A tyrosine on a strand of the YokE-like PH domain-containing protein from Staphylococcus lay against all three complementarity-determining regions (CDRs) of a starting nanobody design. Every structure and binding outcome described here was computed, not measured. Residues are numbered sequentially along each chain, without an antibody numbering scheme.

Target sequence: MILDRINPDDLFPTEHIETSVLGIMPYQMKDMTKRFEAAYVATNERLILNVDMDGQFYYRNIQFSEIKGIKTIDNALEITFDYGVFTLEESDADKVKAMSEYLHSKI

Starting binder sequence: QVQLQESGGGLVQPGGSLRLSCAASGSTIKDNQVGWYRQAPGKQREPVAISTPFFPPEYAEPVKGRFTISRDNAQNKVYLQMNSLKPEDTAVYYCWLVRRNRVRDSWGQGTQVTVSS

Predicted structure:
């Protein structure tokens, strides 16, 4: 599984990928912060968070209305939801910018 | 084919409690993301509580400290304990599941929760 690609069979018939950004997502666990490879993949219908948890891929389907804030600093993309803040770090700056611009147009 | 069936909704006074239950079939819940979403009249469906294997549960800010998601992997059920209920919690509550390594969601039919005097 490539983190920033989605199996076409899992997309709706009128759905296509608009932009994506790959990075490292810090996640606070009980005793430590873990760092997972992750991607945000934006389609014309939703935002998909894909996280590689030690070789197990977990996806979160996110409606654009769930996005409460978007912050970018160079190579990092921080997205705020009611249920948490999830940041991609060490990302391609051009992809971070493109994602931020796209999501702002949808929220 | 994954099927989800909610139960436990109803009418309750402010400050009261309800426990929602979701029975899953067609897939186990053990290795999958599960959760609860809700939709109030005239509003978009929103996440309430999400349980991902390996992660602590995640809660929407309005319900933190009042709601608790839990699993019974042996019975293949997901629960939402709802305490200190408020009128703004009034909504249809949906059980939700995403199979590991898949992107498509599975949804229950919903159970109505009404918090009113």
């Amino acid at each position: 599984m490539i983190l920033d690609r989605i199996n076409p069979d899992d997309l709706f018939p009128t759905e296509h990928i608009e932009t994506s950004v790959l990075g490292i997502m810090p996640y606070q666990m009980k005793d430590m912060t873990k760092r997972f490879e992750a991607a945000y993949v934006a389609t014309n219908e939703r935002l998909i968070l894909n996280v590689d948890m030690d070789g197990q891929f977990y996806y979160r389907n996110i409606q654009f209305s769930e996005i409460k804030g978007i912050k970018t600093i160079d190579n990092a993309l921080e997205i705020t939801f009611d249920y948490g803040v999830f940041t991609l770090e060490e990302s391609d700056a051009d992809k971070v910018k493109a994602m931020s611009e796209y999501l702002h147009s949808k929220i | 084919q994954v099927q989800l069936q909610e139960s436990g909704g109803g009418l309750v006074q402010p400050g009261g409690s309800l426990r929602l239950s979701c029975a899953a079939s067609g897939s186990t819940i053990k290795d999958n993301q599960v959760g609860w979403y809700r939709q109030a009249p005239g509003k978009q469906r929103e996440p309430v509580a999400i349980s991902t294997p390996f992660f602590p549960p995640e809660y929407a800010e309005p319900v933190k400290g009042r709601f608790t998601i839990s699993r019974d992997n042996a019975q293949n059920k997901v629960y939402l304990q709802m305490n200190s209920l408020k009128p703004e919690d009034t909504a249809v509550y949906y059980c939700w599941l995403v199979r590991r390594n898949r992107v498509r969601d599975s949804w229950g039919q919903g159970t109505q929760v009404t918090v009113s005097s």

That tyrosine, target Y58, met binder Q33, T52, P53 and R100. Binder F55 rested on target Y27, F36 and M53, while CDR3 formed backbone hydrogen bonds with target F57, R46 and N61. Each variant was made from the best design so far.

The edit Q33D, in CDR1, amounted to a large downgrade in predicted binding from the starting design. The glutamine had rested against target Y58, whereas the aspartate variant could not be placed reliably on the target. A shorter, charged side chain was probably a poor partner for the aromatic ring.

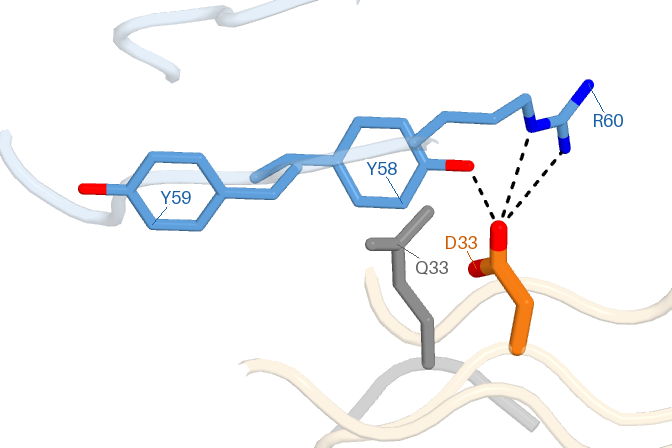
Q33D beside target Y58, Y59 and R60, with the old side chain in gray, the new one in orange and target residues in blue. In every panel, a dashed line is a polar contact in that particular model; the text goes by what most predictions agree on, which may be fewer bonds.

The binder bearing N101V, in CDR3, was predicted to engage the target far less tightly than the starting design. Binder N101 had shared a backbone hydrogen bond with target F57, and with valine no dependable complex emerged. Valine retains the same backbone groups, so its branching or lack of polarity may have been responsible.

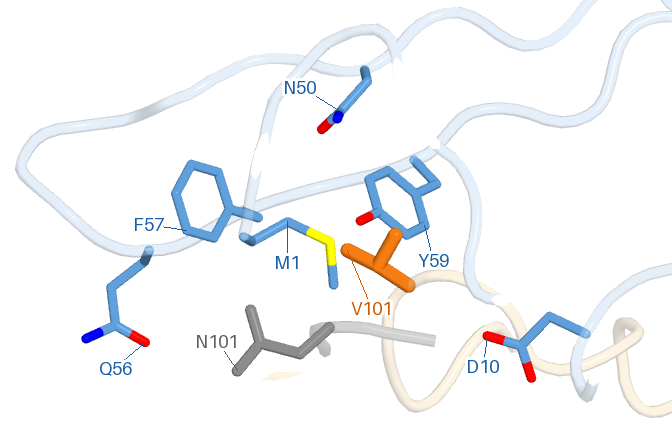
N101V laid onto the earlier design's pose, near target M1, D10, N50, Q56, F57 and Y59.

Against the target, the N101F variant performed worse in the predictions than the starting design. Its placement was uncertain, leaving the fate of the bond to target F57 unknown. Together with valine, phenylalanine suggested that hydrophobic side chains suited this position poorly.

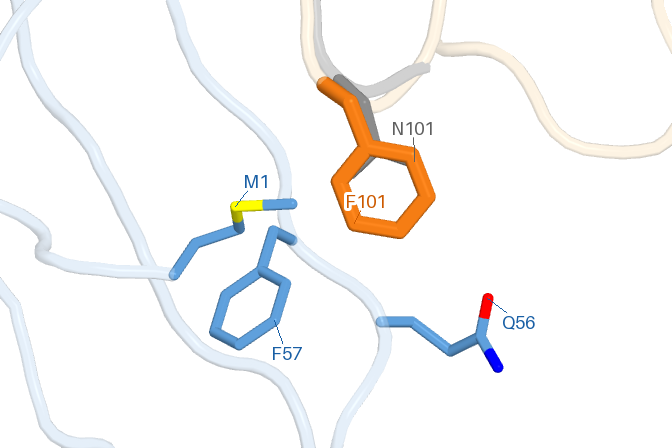
N101F with target M1, Q56 and F57.

Given N101D, the binder was expected to bind about as well as the starting design, which was retained. The aspartate lost the backbone bond to target F57 and only grazed target D10. Binder E58 gained a hydrogen bond to target Y58, while binder P53 and R100 lost their packing on that ring. Aspartate resembles asparagine in size and is also polar, which may explain the tolerance.

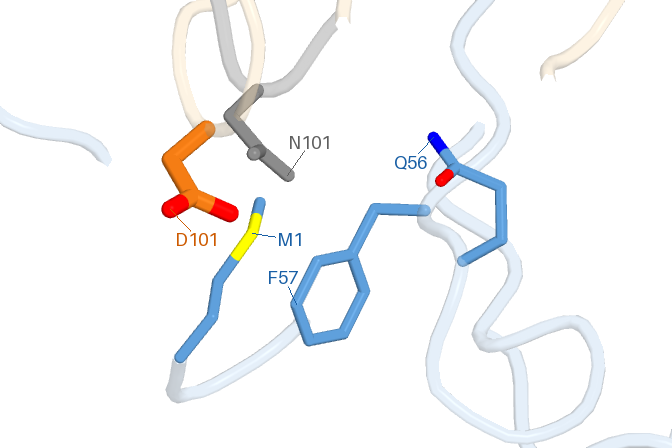
N101D with target M1, Q56 and F57.

Variant I50L, in CDR2, behaved as a weaker binder than the starting design when modelled. The isoleucine had lain against target R60, and the leucine variant had no reliable binding geometry. Because the two residues are isomers, side-chain shape probably mattered here.

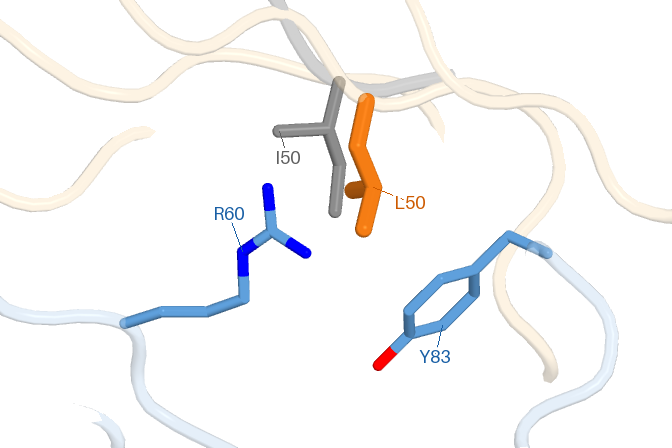
I50L with target R60 and Y83.

The CDR3 edit R100A was a large upgrade to predicted binding and was carried forward. The arginine had hydrogen-bonded to target Q56 and lain against both Q56 and Y58, whereas alanine kept only the Y58 contact. Elsewhere, binder Q33 gained a hydrogen bond to target R60, binder N101 reached target M1, and binder R104 bonded to the backbone of target D9, although bonds to target Y27 and R46 disappeared. Removing a long, charged side chain may have let the loops settle more favorably, even at the cost of its own contacts.

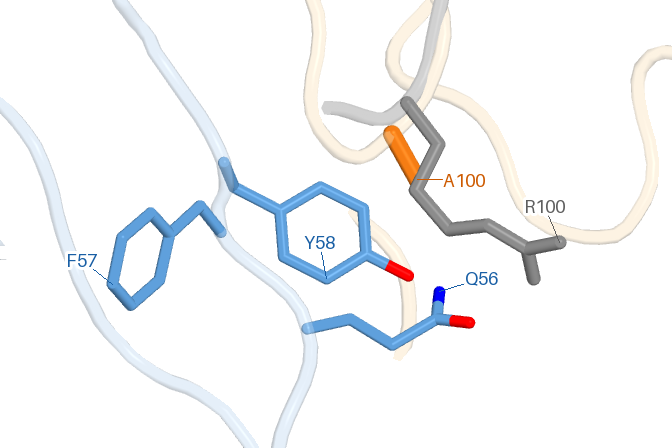
R100A with target Q56, F57 and Y58.

The binder bearing T52W in CDR2 and V103H in CDR3 was predicted to engage the target far less tightly than the R100A design. Tryptophan kept the threonine's contacts with target M53 and Y58 but lost its hydrogen bond to R60. Histidine kept the valine's contacts with target I6, D10, Y59 and N61, reached I48, and added hydrogen bonds to D10, R46 and N50. Meanwhile, binder D31 and Q33 lost their bonds to target Y58 and R60, respectively. The added bulk may have displaced CDR1, but neither edit could be blamed alone.

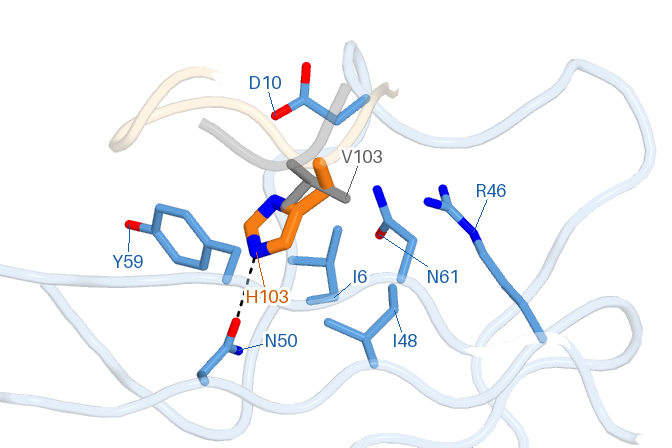
V103H with target I6, D10, R46, I48, N50, Y59 and N61.

The variant combining Q33N in CDR1 with Y59F in CDR2 performed far worse in the predictions than the best design so far. Binder Q33 had lain on target Y58 and hydrogen-bonded to target R60 and the backbone of target Y59. The binder's own Y59 had only brushed target D82 and Y83. No trustworthy complex was obtained. As with Q33D, shortening the glutamine was a plausible cause, although loss of the tyrosine hydroxyl could not be excluded.

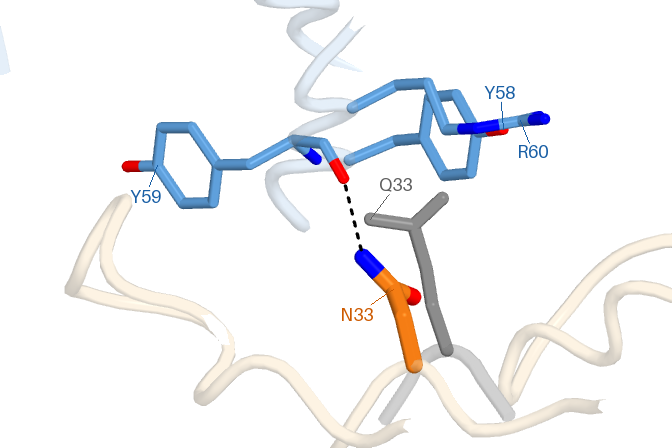
Q33N with target Y58, Y59 and R60.

Given Y59L and V103E together, the binder was expected to bind far worse than the best design so far, and its position on the target was unresolved. Binder Y59 had been marginal to the interface, whereas binder V103 had nestled against target I6, D10 and Y59. Glutamate there would bring a negative charge beside an aspartate and into partly hydrophobic surroundings. That was a likely penalty, though the edits were not tested separately.

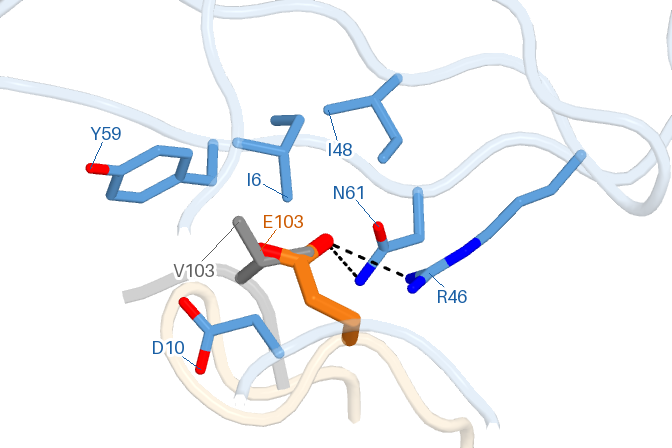
V103E with target I6, D10, R46, I48, Y59 and N61.

The variant with F54W and E58L, both in CDR2, behaved as an improved binder when modelled, and both edits joined R100A in the best design so far. Binder F54 had scarcely reached target M29 and Y58, but tryptophan lay against target M53 and Y58. At binder position 58, a salt bridge to target R60 gave way to leucine packing against target Y83 and F86. Binder Q33 lost its bond to target R60, and binder T52 lost contact with the two residues that the tryptophan now covered. Broader hydrophobic contact plausibly outweighed these losses, with the credit belonging to the pair.

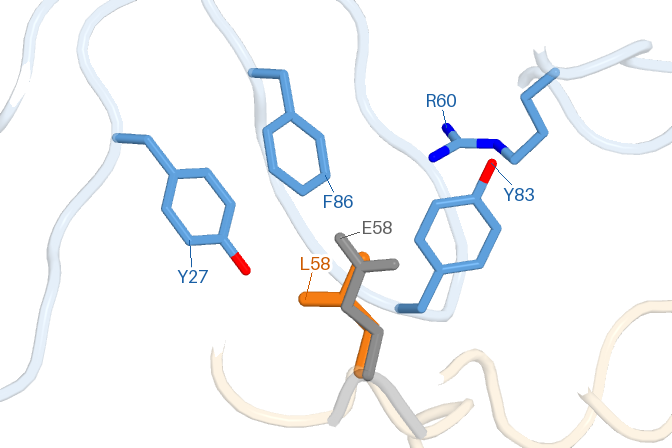
E58L with target Y27, R60, Y83 and F86.

The CDR3 edit D105P was a large downgrade to predicted binding. The aspartate had both touched and hydrogen-bonded to target N61, and proline kept only the packing. Binder D31 and A100 lost their contacts with target Y58, while binder T52 regained that ring and binder Y37 bonded to target E66. Either the missing bond to target N61 or proline's constraint on the backbone could have accounted for the result.

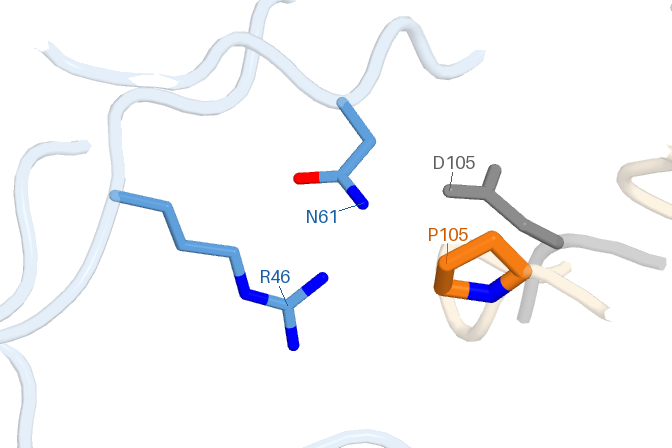
D105P with target R46 and N61.

The binder bearing A100E was predicted to engage the target far less tightly than the best design so far. Alanine had sat against target Y58, and the glutamate variant yielded no credible complex. Considered alongside the original arginine, this suggested that long, charged side chains of either sign were unwelcome here.

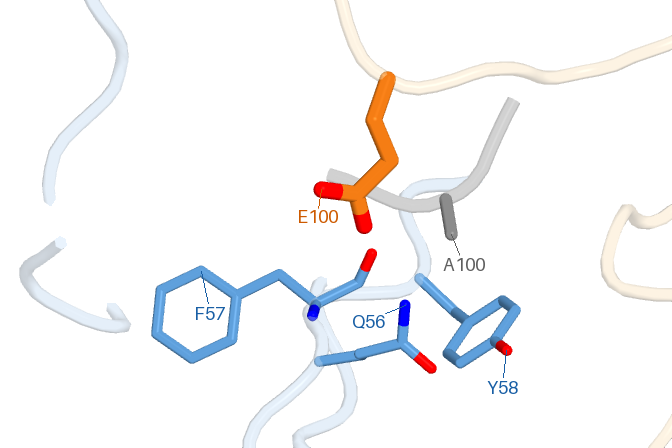
A100E laid onto the earlier design's pose, near target Q56, F57 and Y58.

Against the target, the A100V variant performed better in the predictions than the best design so far and replaced it. Valine preserved the contact with target Y58 and added one with target Q56, which binder N101 ceased to touch. A compact hydrophobic side chain appeared to fill the space more fully than alanine, without the length or charge of arginine and glutamate.

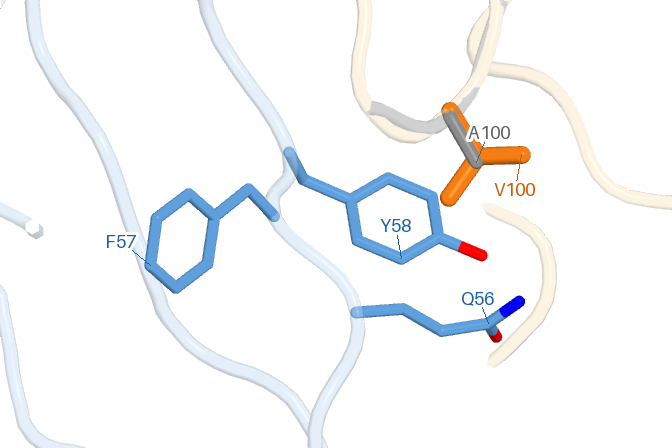
A100V with target Q56, F57 and Y58.

Given R102E, in CDR3, the binder was expected to bind much as before, and the edit was not kept. Binder R102 had formed a salt bridge with target D10 in the starting design, but by this stage it only skimmed target Y59, as did the glutamate. Tolerance of a charge reversal implied that this side chain contributed little.

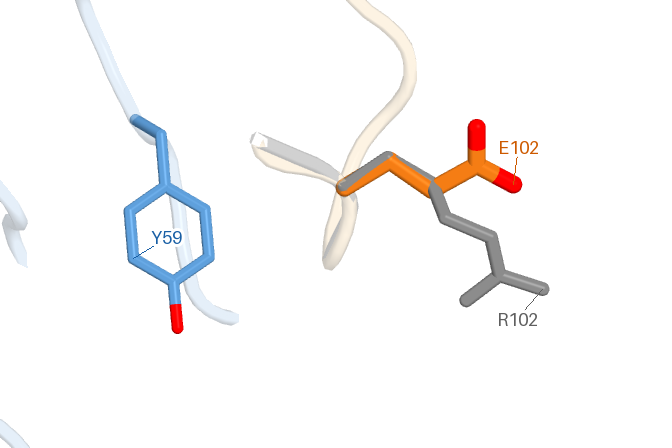
R102E with target Y59.

Variant N101F, now made in the design carrying F54W, E58L and A100V, behaved as a severely compromised binder when modelled. Phenylalanine kept the contact with target M1 and the backbone pairing with target F57, and spread over target G55, Q56 and F57. Binder R102 also recovered its salt bridge to target D10. However, the hydrogen bond from the asparagine side chain to the backbone of target F57 was gone. Since aspartate had been tolerated earlier without that bond, a preference for a small polar residue fitted the results better than a need for one particular bond.

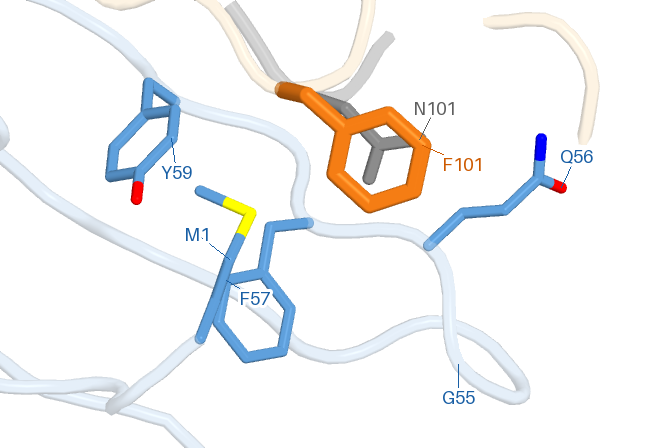
N101F with target M1, G55, Q56, F57 and Y59.

The CDR1 edit D31E was about neutral for predicted binding and was not adopted. Both residues hydrogen-bonded to target Y58 through their own backbone, which probably made side-chain length unimportant. Binder F55 lost its packing against target F36 and M53 without an evident penalty.

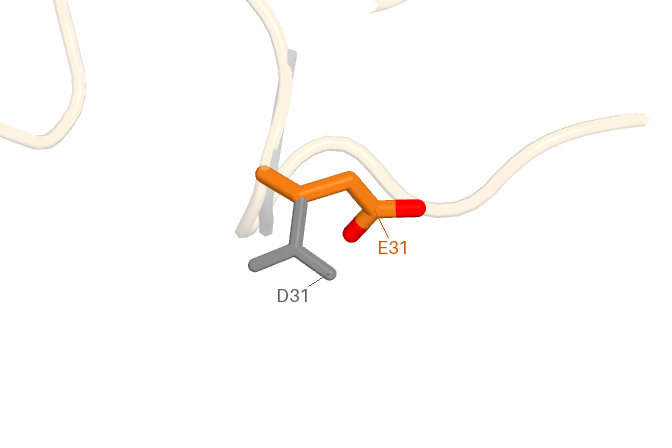
D31E, with no target residue close enough to be drawn.

The binder bearing R104S, in CDR3, was predicted to engage the target about as tightly as the best design so far, which stayed in place. The arginine had made only glancing contact with target D9 and D10, and serine still brushed D10. Binder W96 lost its contact with target R60. Like position 102, this binder position seemed peripheral by then.

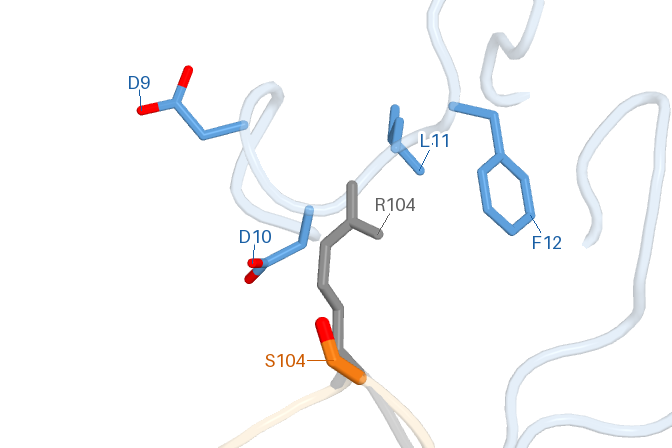
R104S with target D9, D10, L11 and F12.

The best design overall carried F54W, E58L and R100V, the last reached by way of alanine. It was predicted to bind far better than the starting design, and its interface was modelled with confidence.

Final binder sequence: QVQLQESGGGLVQPGGSLRLSCAASGSTIKDNQVGWYRQAPGKQREPVAISTPWFPPLYAEPVKGRFTISRDNAQNKVYLQMNSLKPEDTAVYYCWLVRVNRVRDSWGQGTQVTVSS

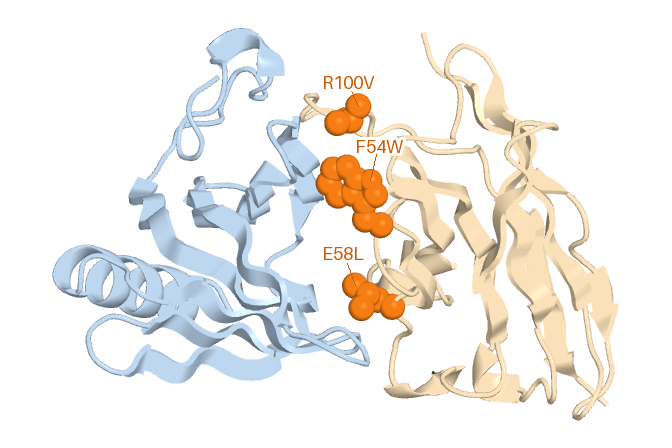
The final complex, with the target in pale blue, the binder in pale orange and the side chains that differ from the start as orange spheres.

Overall, the predictions favored a binder that surrounded target Y58 and covered the neighboring hydrophobic surface. Binder Q33, P53, W54 and V100 met that ring, and position 100 did best with a compact, uncharged side chain. Tryptophan at binder position 54 and leucine at 58 were favored as a pair, reaching target M53, Y83 and F86, while the unedited binder F55 covered target Y27, M29, F36 and M53. Along the target segment from F57 to N61, the preferred binder residues were a full-length glutamine at 33, a small polar residue at 101, valine at 103 and a hydrogen-bonding aspartate at 105, although position 103 was only ever changed in paired edits. Binder positions 31, 102 and 104 tolerated the edits tried. The predictions disfavored long, charged side chains at binder position 100, hydrophobic ones at 101, a shortened one at 33, leucine at 50 and proline at 105, and they did not reward extra bulk merely because it added contacts.